Engineer: A binder at this site must cover nonpolar side chains while satisfying polar groups and exposed backbone, spread over helices, strands and loops. The target is lipid A biosynthesis lauroyl acyltransferase from Xanthomonadaceae, and the binder is a nanobody, numbered sequentially along its chain.

Target sequence: MLAPISKVAGAVYWSVSAESRQIILDNLSLCFPELSERARVDMGRASLAQAVLGYLEKGRWWFGDASTQPCVVDGLEHLQQLTSAGRGVLLLGFHFSDMETAVQLLNERIPLCAMYMRRPNPLVDAASRRSRGRRQLTMIERSDVRGVLSALRDGAVMWFAPDQEYRDRNQVPAPFFGMVLNTLSSATRLVKLSGAAVVAFTHHRERDGCRISLSPPLEGFGEDPAADAMRVNRILEEAIRRNPSAYFWINRRLRGHSVAAQA

Starting nanobody: EVQLVESGGGVVQPGGSLRLSCAASGFAIRDFMNYWYRQAAGIERELIASILRKGTTLYVDSVKGRFTISRDNSENTMYLQMNSLRAEDTGLYYCAALGRLPGEPPPTLYWGQGTLVTVSS

Computed backbone of the complex, before any changes:
Amino acid sequence: MLAPISKVAGAVYWSVSAESRQIILDNLSLCFPELSERARVDMGRASLAQAVLGYLEKGRWWFGDASTQPCVVDGLEHLQQLTSAGRGVLLLGFHFSDMETAVQLLNERIPLCAMYMRRPNPLVDAASRRSRGRRQLTMIERSDVRGVLSALRDGAVMWFAPDQEYRDRNQVPAPFFGMVLNTLSSATRLVKLSGAAVVAFTHHRERDGCRISLSPPLEGFGEDPAADAMRVNRILEEAIRRNPSAYFWINRRLRGHSVAAQA
Amino acid sequence: EVQLVESGGGVVQPGGSLRLSCAASGFAIRDFMNYWYRQAAGIERELIASILRKGTTLYVDSVKGRFTISRDNSENTMYLQMNSLRAEDTGLYYCAALGRLPGEPPPTLYWGQGTLVTVSS
């Protein structure tokens, strides 16, 4: 039901929003310069349809229409072993169209928490918090650094998606698709101060559900912000290349890039 | 043998309070991460509160400020204090614990049987 609706809505959105179309195409030309212009347009149309599907799925989860879906979780034992040892986990996620479904289905297996950003307007903030409460995730304000560290030191599995945070002051330059891109570096400090493990959390849609992949703990994370940022970008780049139309390309992160020197 | 037994459920008017208890046996509650879930009719269980090994507490927004999770390690019991109850809080309340028994990999999420809370006027 949602997929046909999302394809139609995505096609209409593509036709009527020159701004969104241009943002997507600019990002795809930067990341996939080897593709023809036609191939990038086809990819952009597909990605907008999937973005709409992601919004519809988020609405379904928020209003209680979602049923339990089949979900294969590869690597769940990595997470289970860490939590039973009392070790916190920074769960690296990324903004793919199936993100809400993947997070909700993993949360059914192992309780997750997430950081949220307080809104400046108190009424908007209250409405936003009420809506997120229907997602059934425990939340900590991102600005509550002590609370975030306390939860991680105390064994929490903390979902964190660093890939589209472009105005945070804690950034380092790192390669991404042949560019040099300011990349969030705060994960290194969180890991160093908390002793948390880092686990990559990737996922994709299957016909009737979701497939989740959880990596073994990433060795050596927490010592060097530049090296950590490179690893995060490499993991994301690999995930995008496996399923490029699933990534949320309507974002302005890449506007501040510089061309990486060829090695 | 791991067991979790909830008690304290009942019928209460809107605005009222209840205190749920979860007695644990077969493991030390302080060594596990502990949770309360609820299940309204026709939907899946939802996590509502967590207390981690060293006492950090976390809540979903719908209960934050109204519910308090706690535990008494000497009684091996976890609690959920529910204040300012609303009709939408009606449901089965489950306690759960996540951890590993000595010599048993992998870790398991253990469940209680549930206790019914009904909020009606």
């Amino acid at each position: 039901m949602l997929a046909p609706i999302s394809k139609v809505a995505g096609a209409v959105y593509w036709s009527v929003s020159a701004e969104s179309r241009q943002i997507i195409l600019d990002n795809l030309s930067l990341c996939f310069p080897e593709l023809s212009e036609r191939a990038r347009v086809d990819m952009g149309r597909a990605s907008l349809a999937q973005a709409v599907l992601g919004y519809l799925e988020k609405g379904r989860w928020w209003f209680g229409d979602a049923s339990t879906q089949p979900c294969v979780v590869d690597g769940l034992e990595h997470l289970q072993q860490l939590t039973s040892a009392g070790r916190g986990v920074l769960l690296l996620g990324f903004h793919f169209s199936d993100m809400e479904t993947a997070v909700q289905l993993l949360n059914e297996r192992i309780p997750l928490c997430a950081m949220y950003m307080r809104r400046p307007n108190p009424l908007v903030d209250a409405a936003s918090r009420r809506s997120r409460g229907r997602r059934q995730l425990t939340m900590i304000e991102r600005s509550d650094v002590r609370g975030v560290l306390s939860a991680l030191r105390d064994g929490a599995v903390m979902w964190f998606a660093p890939d589209q945070e472009y105005r945070d002051r804690n950034q380092v330059p790192a390669p991404f698709f042949g560019m040099v891109l300011n990349t969030l570096s705060s994960a290194t400090r969180l890991v160093k101060l908390s002793g948390a493990a880092v686990v990559a959390f990737t996922h994709h849609r299957e016909r009737d559900g979701c497939r989740i992949s959880l990596s073994p703990p990433l060795e050596g994370f927490g010592e060097d912000p530049a090296a950590d940022a490179m690893r995060v970008n490499r993991i994301l780049e690999e995930a995008i290349r496996r399923n490029p139309s699933a990534y949320f390309w309507i974002n302005r992160r890449l506007r501040g890039h510089s061309v990486a020197a060829q090695a | 043998e791991v067991q979790l037994v909830e008690s304290g459920g009942g019928v209460v008017q809107p605005g009222g309070s209840l205190r749920l208890s979860c007695a644990a046996s077969g493991f030390a509650i302080r060594d596990f991460m502990n949770y309360w879930y609820r299940q309204a009719a026709g939907i899946e269980r939802e996590l509502i509160a967590s207390i981690l090994r060293k006492g950090t507490t976390l809540y979903v927004d719908s209960v934050k400020g109204r519910f308090t999770i706690s535990r008494d390690n000497s009684e091996n019991t976890m609690y959920l204090q529910m204040n300012s109850l609303r009709a939408e809080d009606t449901g089965l309340y489950y306690c759960a614990a996540l951890g590993r028994l000595p010599g048993e990999p992998p870790p398991t999420l253990y469940w209680g049987q549930g206790t019914l809370v009904t909020v009606s006027s």

Analyst: Every structure and binding outcome here is a computed prediction rather than a measurement.

Engineer: Does p.Pro106Leu, in CDR3, improve complementarity with the target?

Analyst: Yes, predicted binding improves greatly, and this becomes the working design. Proline only grazes the target's helical Gln80, whereas leucine rests against it, probably thanks to its longer reach. Elsewhere, binder Arg53 and Tyr59 gain hydrogen bonds to the target backbone.

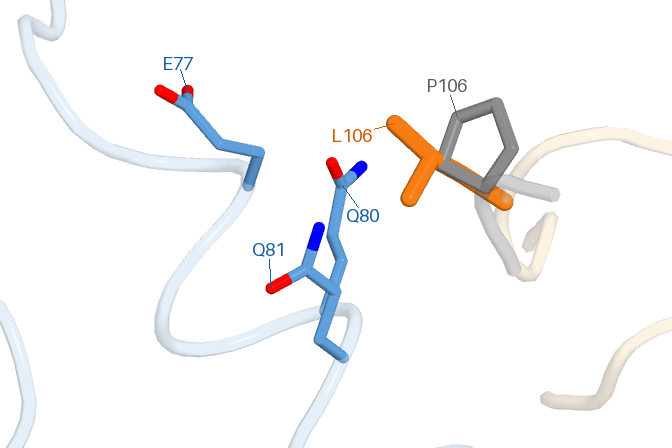
The p.Pro106Leu replacement, with the old side chain gray, the new one orange, and target Glu77, Gln80 and Gln81 blue. Each close-up shows one of several predicted models, with close polar atoms joined by dashes; a bond that most other predictions lack is treated as absent in the text.

Engineer: Should p.Leu106Gly bind worse than the working design?

Analyst: Yes, it is predicted to bind far worse, so leucine stays. No reliable binding arrangement emerges, but glycine presumably forfeits the packing against target Gln80 and loosens the loop.

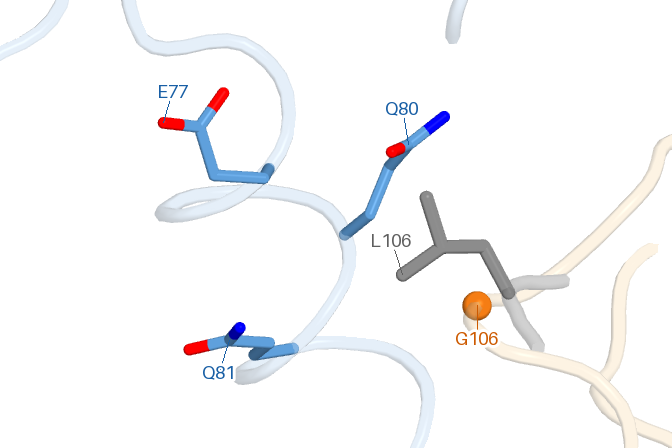
The p.Leu106Gly replacement beside target Glu77, Gln80 and Gln81.

Engineer: If we make p.Leu98Thr in CDR3, do we lose affinity?

Analyst: Yes, predicted affinity falls sharply. Leucine only brushes target Thr83 and Pro111, and the variant cannot be placed with confidence, so the contacts do not explain so large a loss.

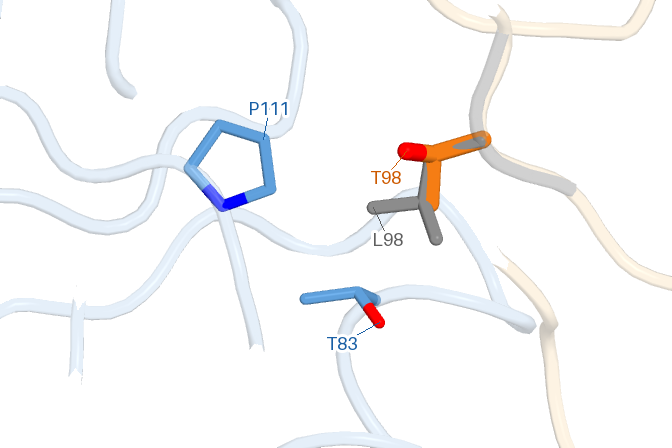
The p.Leu98Thr replacement near target Thr83 and Pro111.

Engineer: What verdict would you give p.Tyr35His, in CDR1?

Analyst: Unfavourable; modelled binding drops steeply. Tyrosine lies against target Pro111, while the histidine variant has no dependable placement. Aromatic rings pair well with proline, and a smaller, more polar ring may do so less effectively.

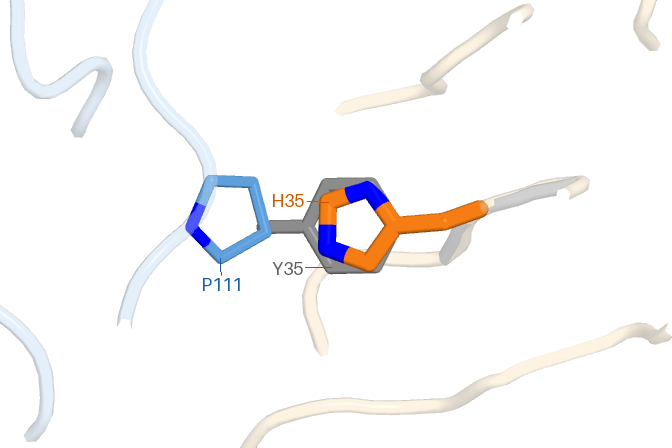
The p.Tyr35His variant laid onto the earlier design's pose, with target Pro111.

Engineer: Does p.Pro107Ala, in CDR3, improve the fit?

Analyst: Yes, predicted binding improves, and alanine joins the working design. Proline sits against target Gln80 and Ser84; alanine hydrogen-bonds to both through its backbone and touches target Thr83. Removing the ring frees a backbone NH and may let the loop settle against this polar helix.

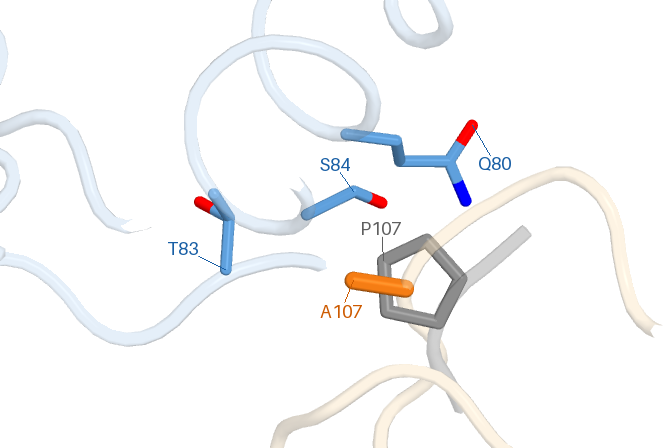
The p.Pro107Ala replacement with target Gln80, Thr83 and Ser84.

Engineer: Should the CDR2 variant p.Thr56Tyr bind worse than the working design?

Analyst: No, it is expected to bind about equally, and threonine stays. Tyrosine gives up side-chain hydrogen bonds to target Ser150 and Asp154 but adds packing against target Gly147 and Ser150. The two effects may cancel.

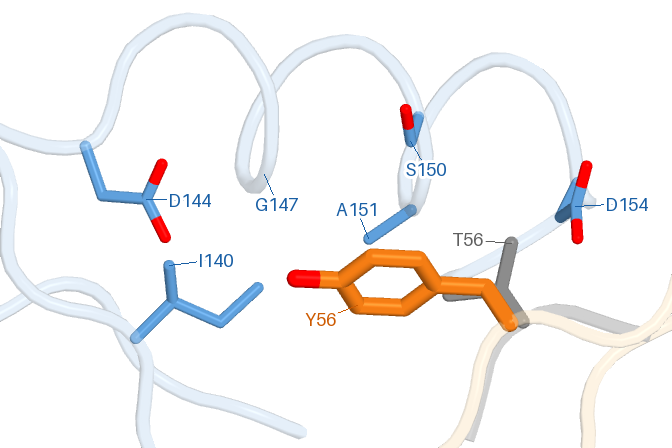
The p.Thr56Tyr replacement among target Gly147, Ser150, Ala151 and Asp154.

Engineer: If we make p.Leu98Tyr, do we lose affinity?

Analyst: No, predicted affinity holds about level, and leucine remains. Leucine now lies against target Thr83 and Ile110. Tyrosine keeps both, reaches target Pro111 and hydrogen-bonds to Thr83, while some packing elsewhere disappears. Taken with the threonine result, this suggests the position needs nonpolar bulk.

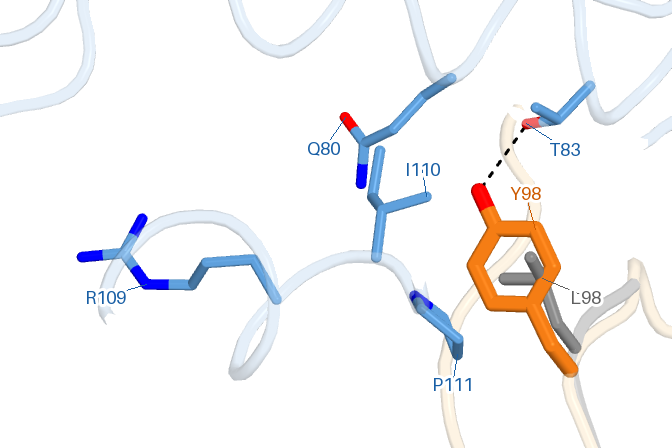
The p.Leu98Tyr replacement beside target Thr83, Ile110 and Pro111.

Engineer: What is your verdict on p.Leu58Phe, in CDR2?

Analyst: Unfavourable; computed binding goes down. Both side chains cover target Cys113, Thr138 and Ile140. The ring also reaches target Ala151, but binder Thr56 and Val60 lose packing, so it may crowd its neighbours.

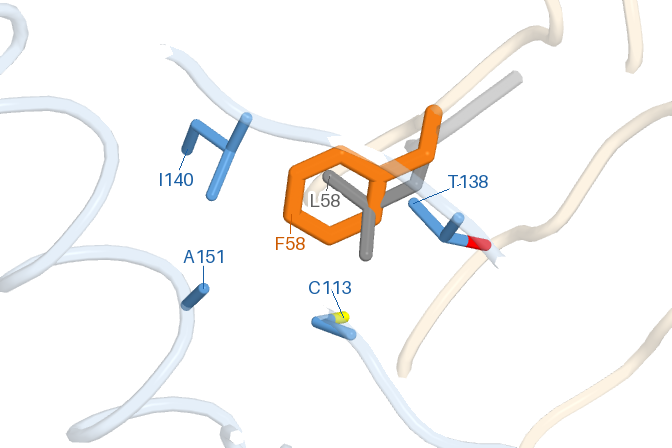
The p.Leu58Phe replacement with target Cys113, Thr138, Ile140 and Ala151.

Engineer: Does p.Leu52Ile, also in CDR2, improve complementarity?

Analyst: No, predicted binding worsens greatly. Leucine nestles against target Ala151, Asp154 and Ala156, and the isoleucine variant yields no trustworthy complex. The two are equal in size, so branching next to the backbone may be the difficulty.

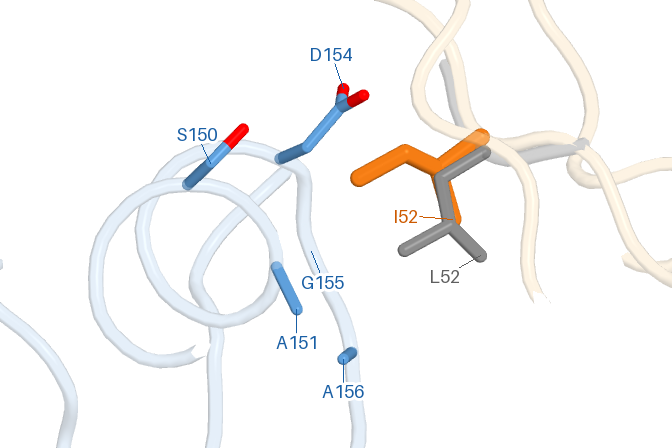
The p.Leu52Ile variant laid onto the earlier design's pose, with target Ala151, Asp154 and Ala156.

Engineer: Should p.Arg100Gly, in CDR3, bind worse than the working design?

Analyst: No, it is predicted to bind better, and glycine is carried forward. Arginine leans on target Ser84, which glycine scarcely reaches. However, the backbones of binder Pro105 and Ala107 gain hydrogen bonds to target Ser84 and Gln80, respectively. Less bulk or more flexibility may help the loop meet the helix.

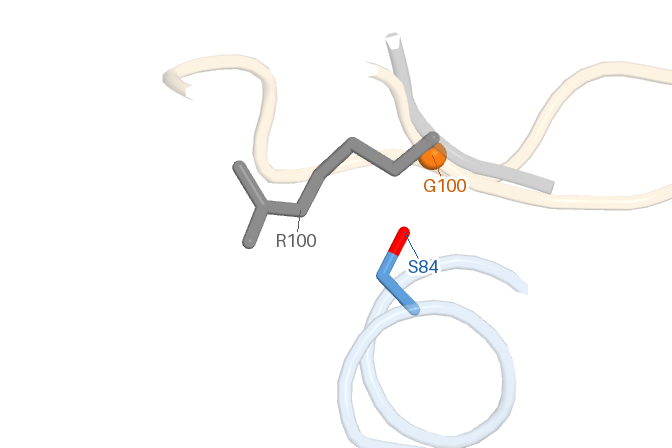
The p.Arg100Gly replacement near target Ser84.

Engineer: If the next step is p.Tyr35Arg, do we lose affinity?

Analyst: Yes, predicted affinity falls a long way. Arginine trades packing on target Pro111 for hydrogen bonds to target Thr138 and the Gln136 backbone. The nanobody shifts, and its Met33, Leu52 and Arg53 lose packing, which the new polar contacts apparently cannot repay.

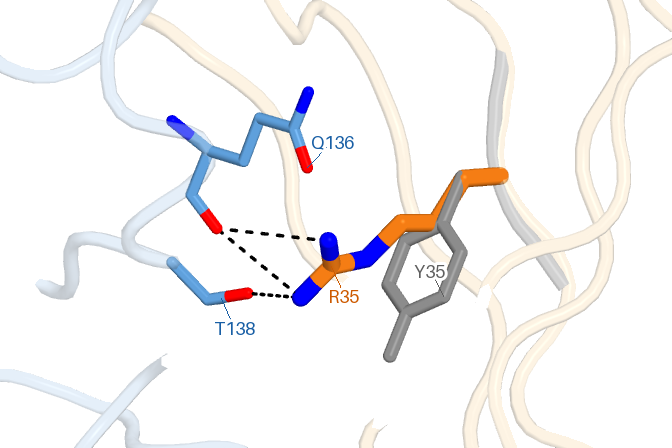
The p.Tyr35Arg replacement, with the old binder laid onto the new pose, near target Gln136 and Thr138.

Engineer: What verdict would you give p.Tyr35Val?

Analyst: Unfavourable; modelled binding is much weaker. Valine hardly reaches target Pro111, although binder Met33 picks up contact there. Together with histidine and arginine, this suggests that tyrosine's broad ring is what suits the proline.

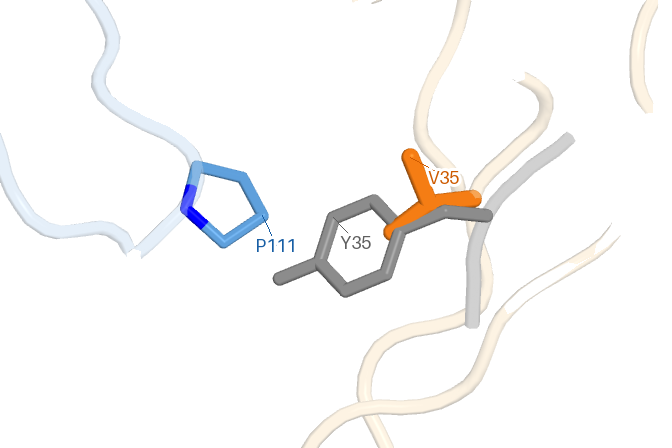
The p.Tyr35Val replacement beside target Pro111.

Engineer: Does p.Arg53Gln, in CDR2, improve complementarity?

Analyst: No, predicted binding is essentially unchanged, and arginine stays. Glutamine loses the hydrogen bond to the target's Thr83 backbone and the contact with its Gly86. It keeps the backbone pairing with target Asp154, which may matter more than the side chain.

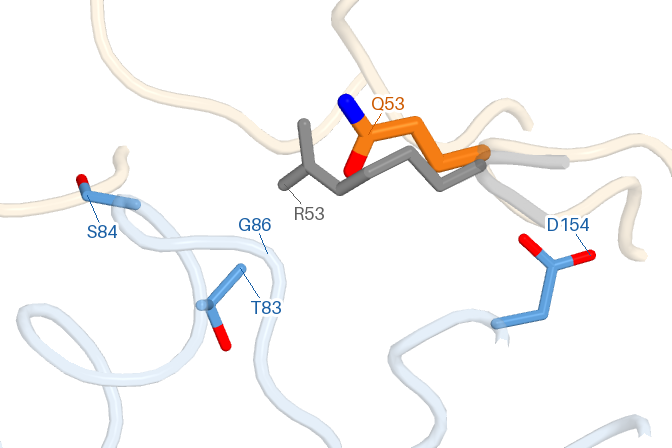
The p.Arg53Gln replacement with target Thr83, Ser84, Gly86 and Asp154.

Engineer: Should p.Met33Glu, in CDR1, bind worse than the working design?

Analyst: Yes, the prediction is far worse. Both residues touch target Gly155, though binder Ala107 loses its hydrogen bond to target Ser84. A plausible cost is stripping water from a carboxylate and placing it near the target's acidic Asp154.

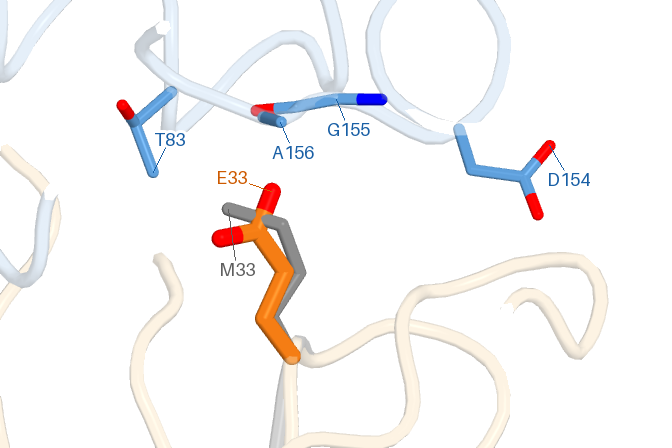
The p.Met33Glu replacement among target Thr83, Asp154, Gly155 and Ala156.

Engineer: If we make p.Leu109Glu in CDR3, do we lose affinity?

Analyst: Yes, computed affinity drops heavily. Leucine covers target Pro111, whereas glutamate finds no stable partner, probably because that nonpolar ring offers nothing to a charge. Binder Leu52 and Arg53 also lose contacts.

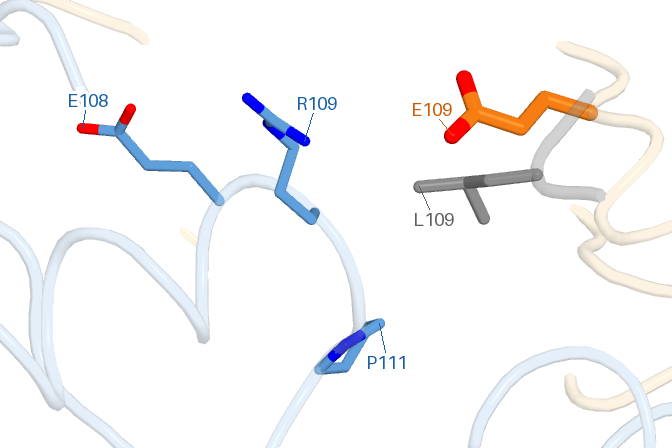
The p.Leu109Glu replacement near target Glu108, Arg109 and Pro111.

Engineer: Which design comes out best overall?

Analyst: The one carrying p.Arg100Gly/p.Pro106Leu/p.Pro107Ala. It is predicted to bind far better than the start, with a confidently modelled interface.

Its sequence: EVQLVESGGGVVQPGGSLRLSCAASGFAIRDFMNYWYRQAAGIERELIASILRKGTTLYVDSVKGRFTISRDNSENTMYLQMNSLRAEDTGLYYCAALGGLPGEPLATLYWGQGTLVTVSS

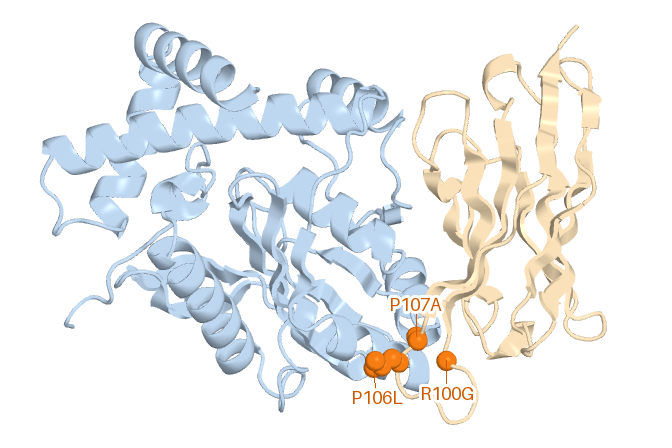
The whole final complex, with the target pale blue, the binder pale orange, and side chains that differ from the start as orange spheres.

Engineer: What does this target want from a binder?

Analyst: Along the target helix from Glu77 to Ser84, the predictions favour a CDR3 that packs through Leu106 and hydrogen-bonds through its backbone, with small residues at binder positions 100 and 107. Around target Pro111, they favour broad nonpolar cover from binder Tyr35 and Leu109, with bulky leucine or tyrosine nearby at 98.

Near target Asp154, they favour CDR2 backbone hydrogen bonds, flanked by binder Leu52 and an uncharged Met33, while binder Leu58 suits the patch around target Ile140. Binder positions 53 and 56 tolerate glutamine and tyrosine, respectively.

The predictions argue against glutamate at binder positions 33 and 109, smaller side chains at 35, 98 and 106, isoleucine at 52 and phenylalanine at 58. They also disfavour arginine at 35, where new hydrogen bonds come at the expense of existing packing.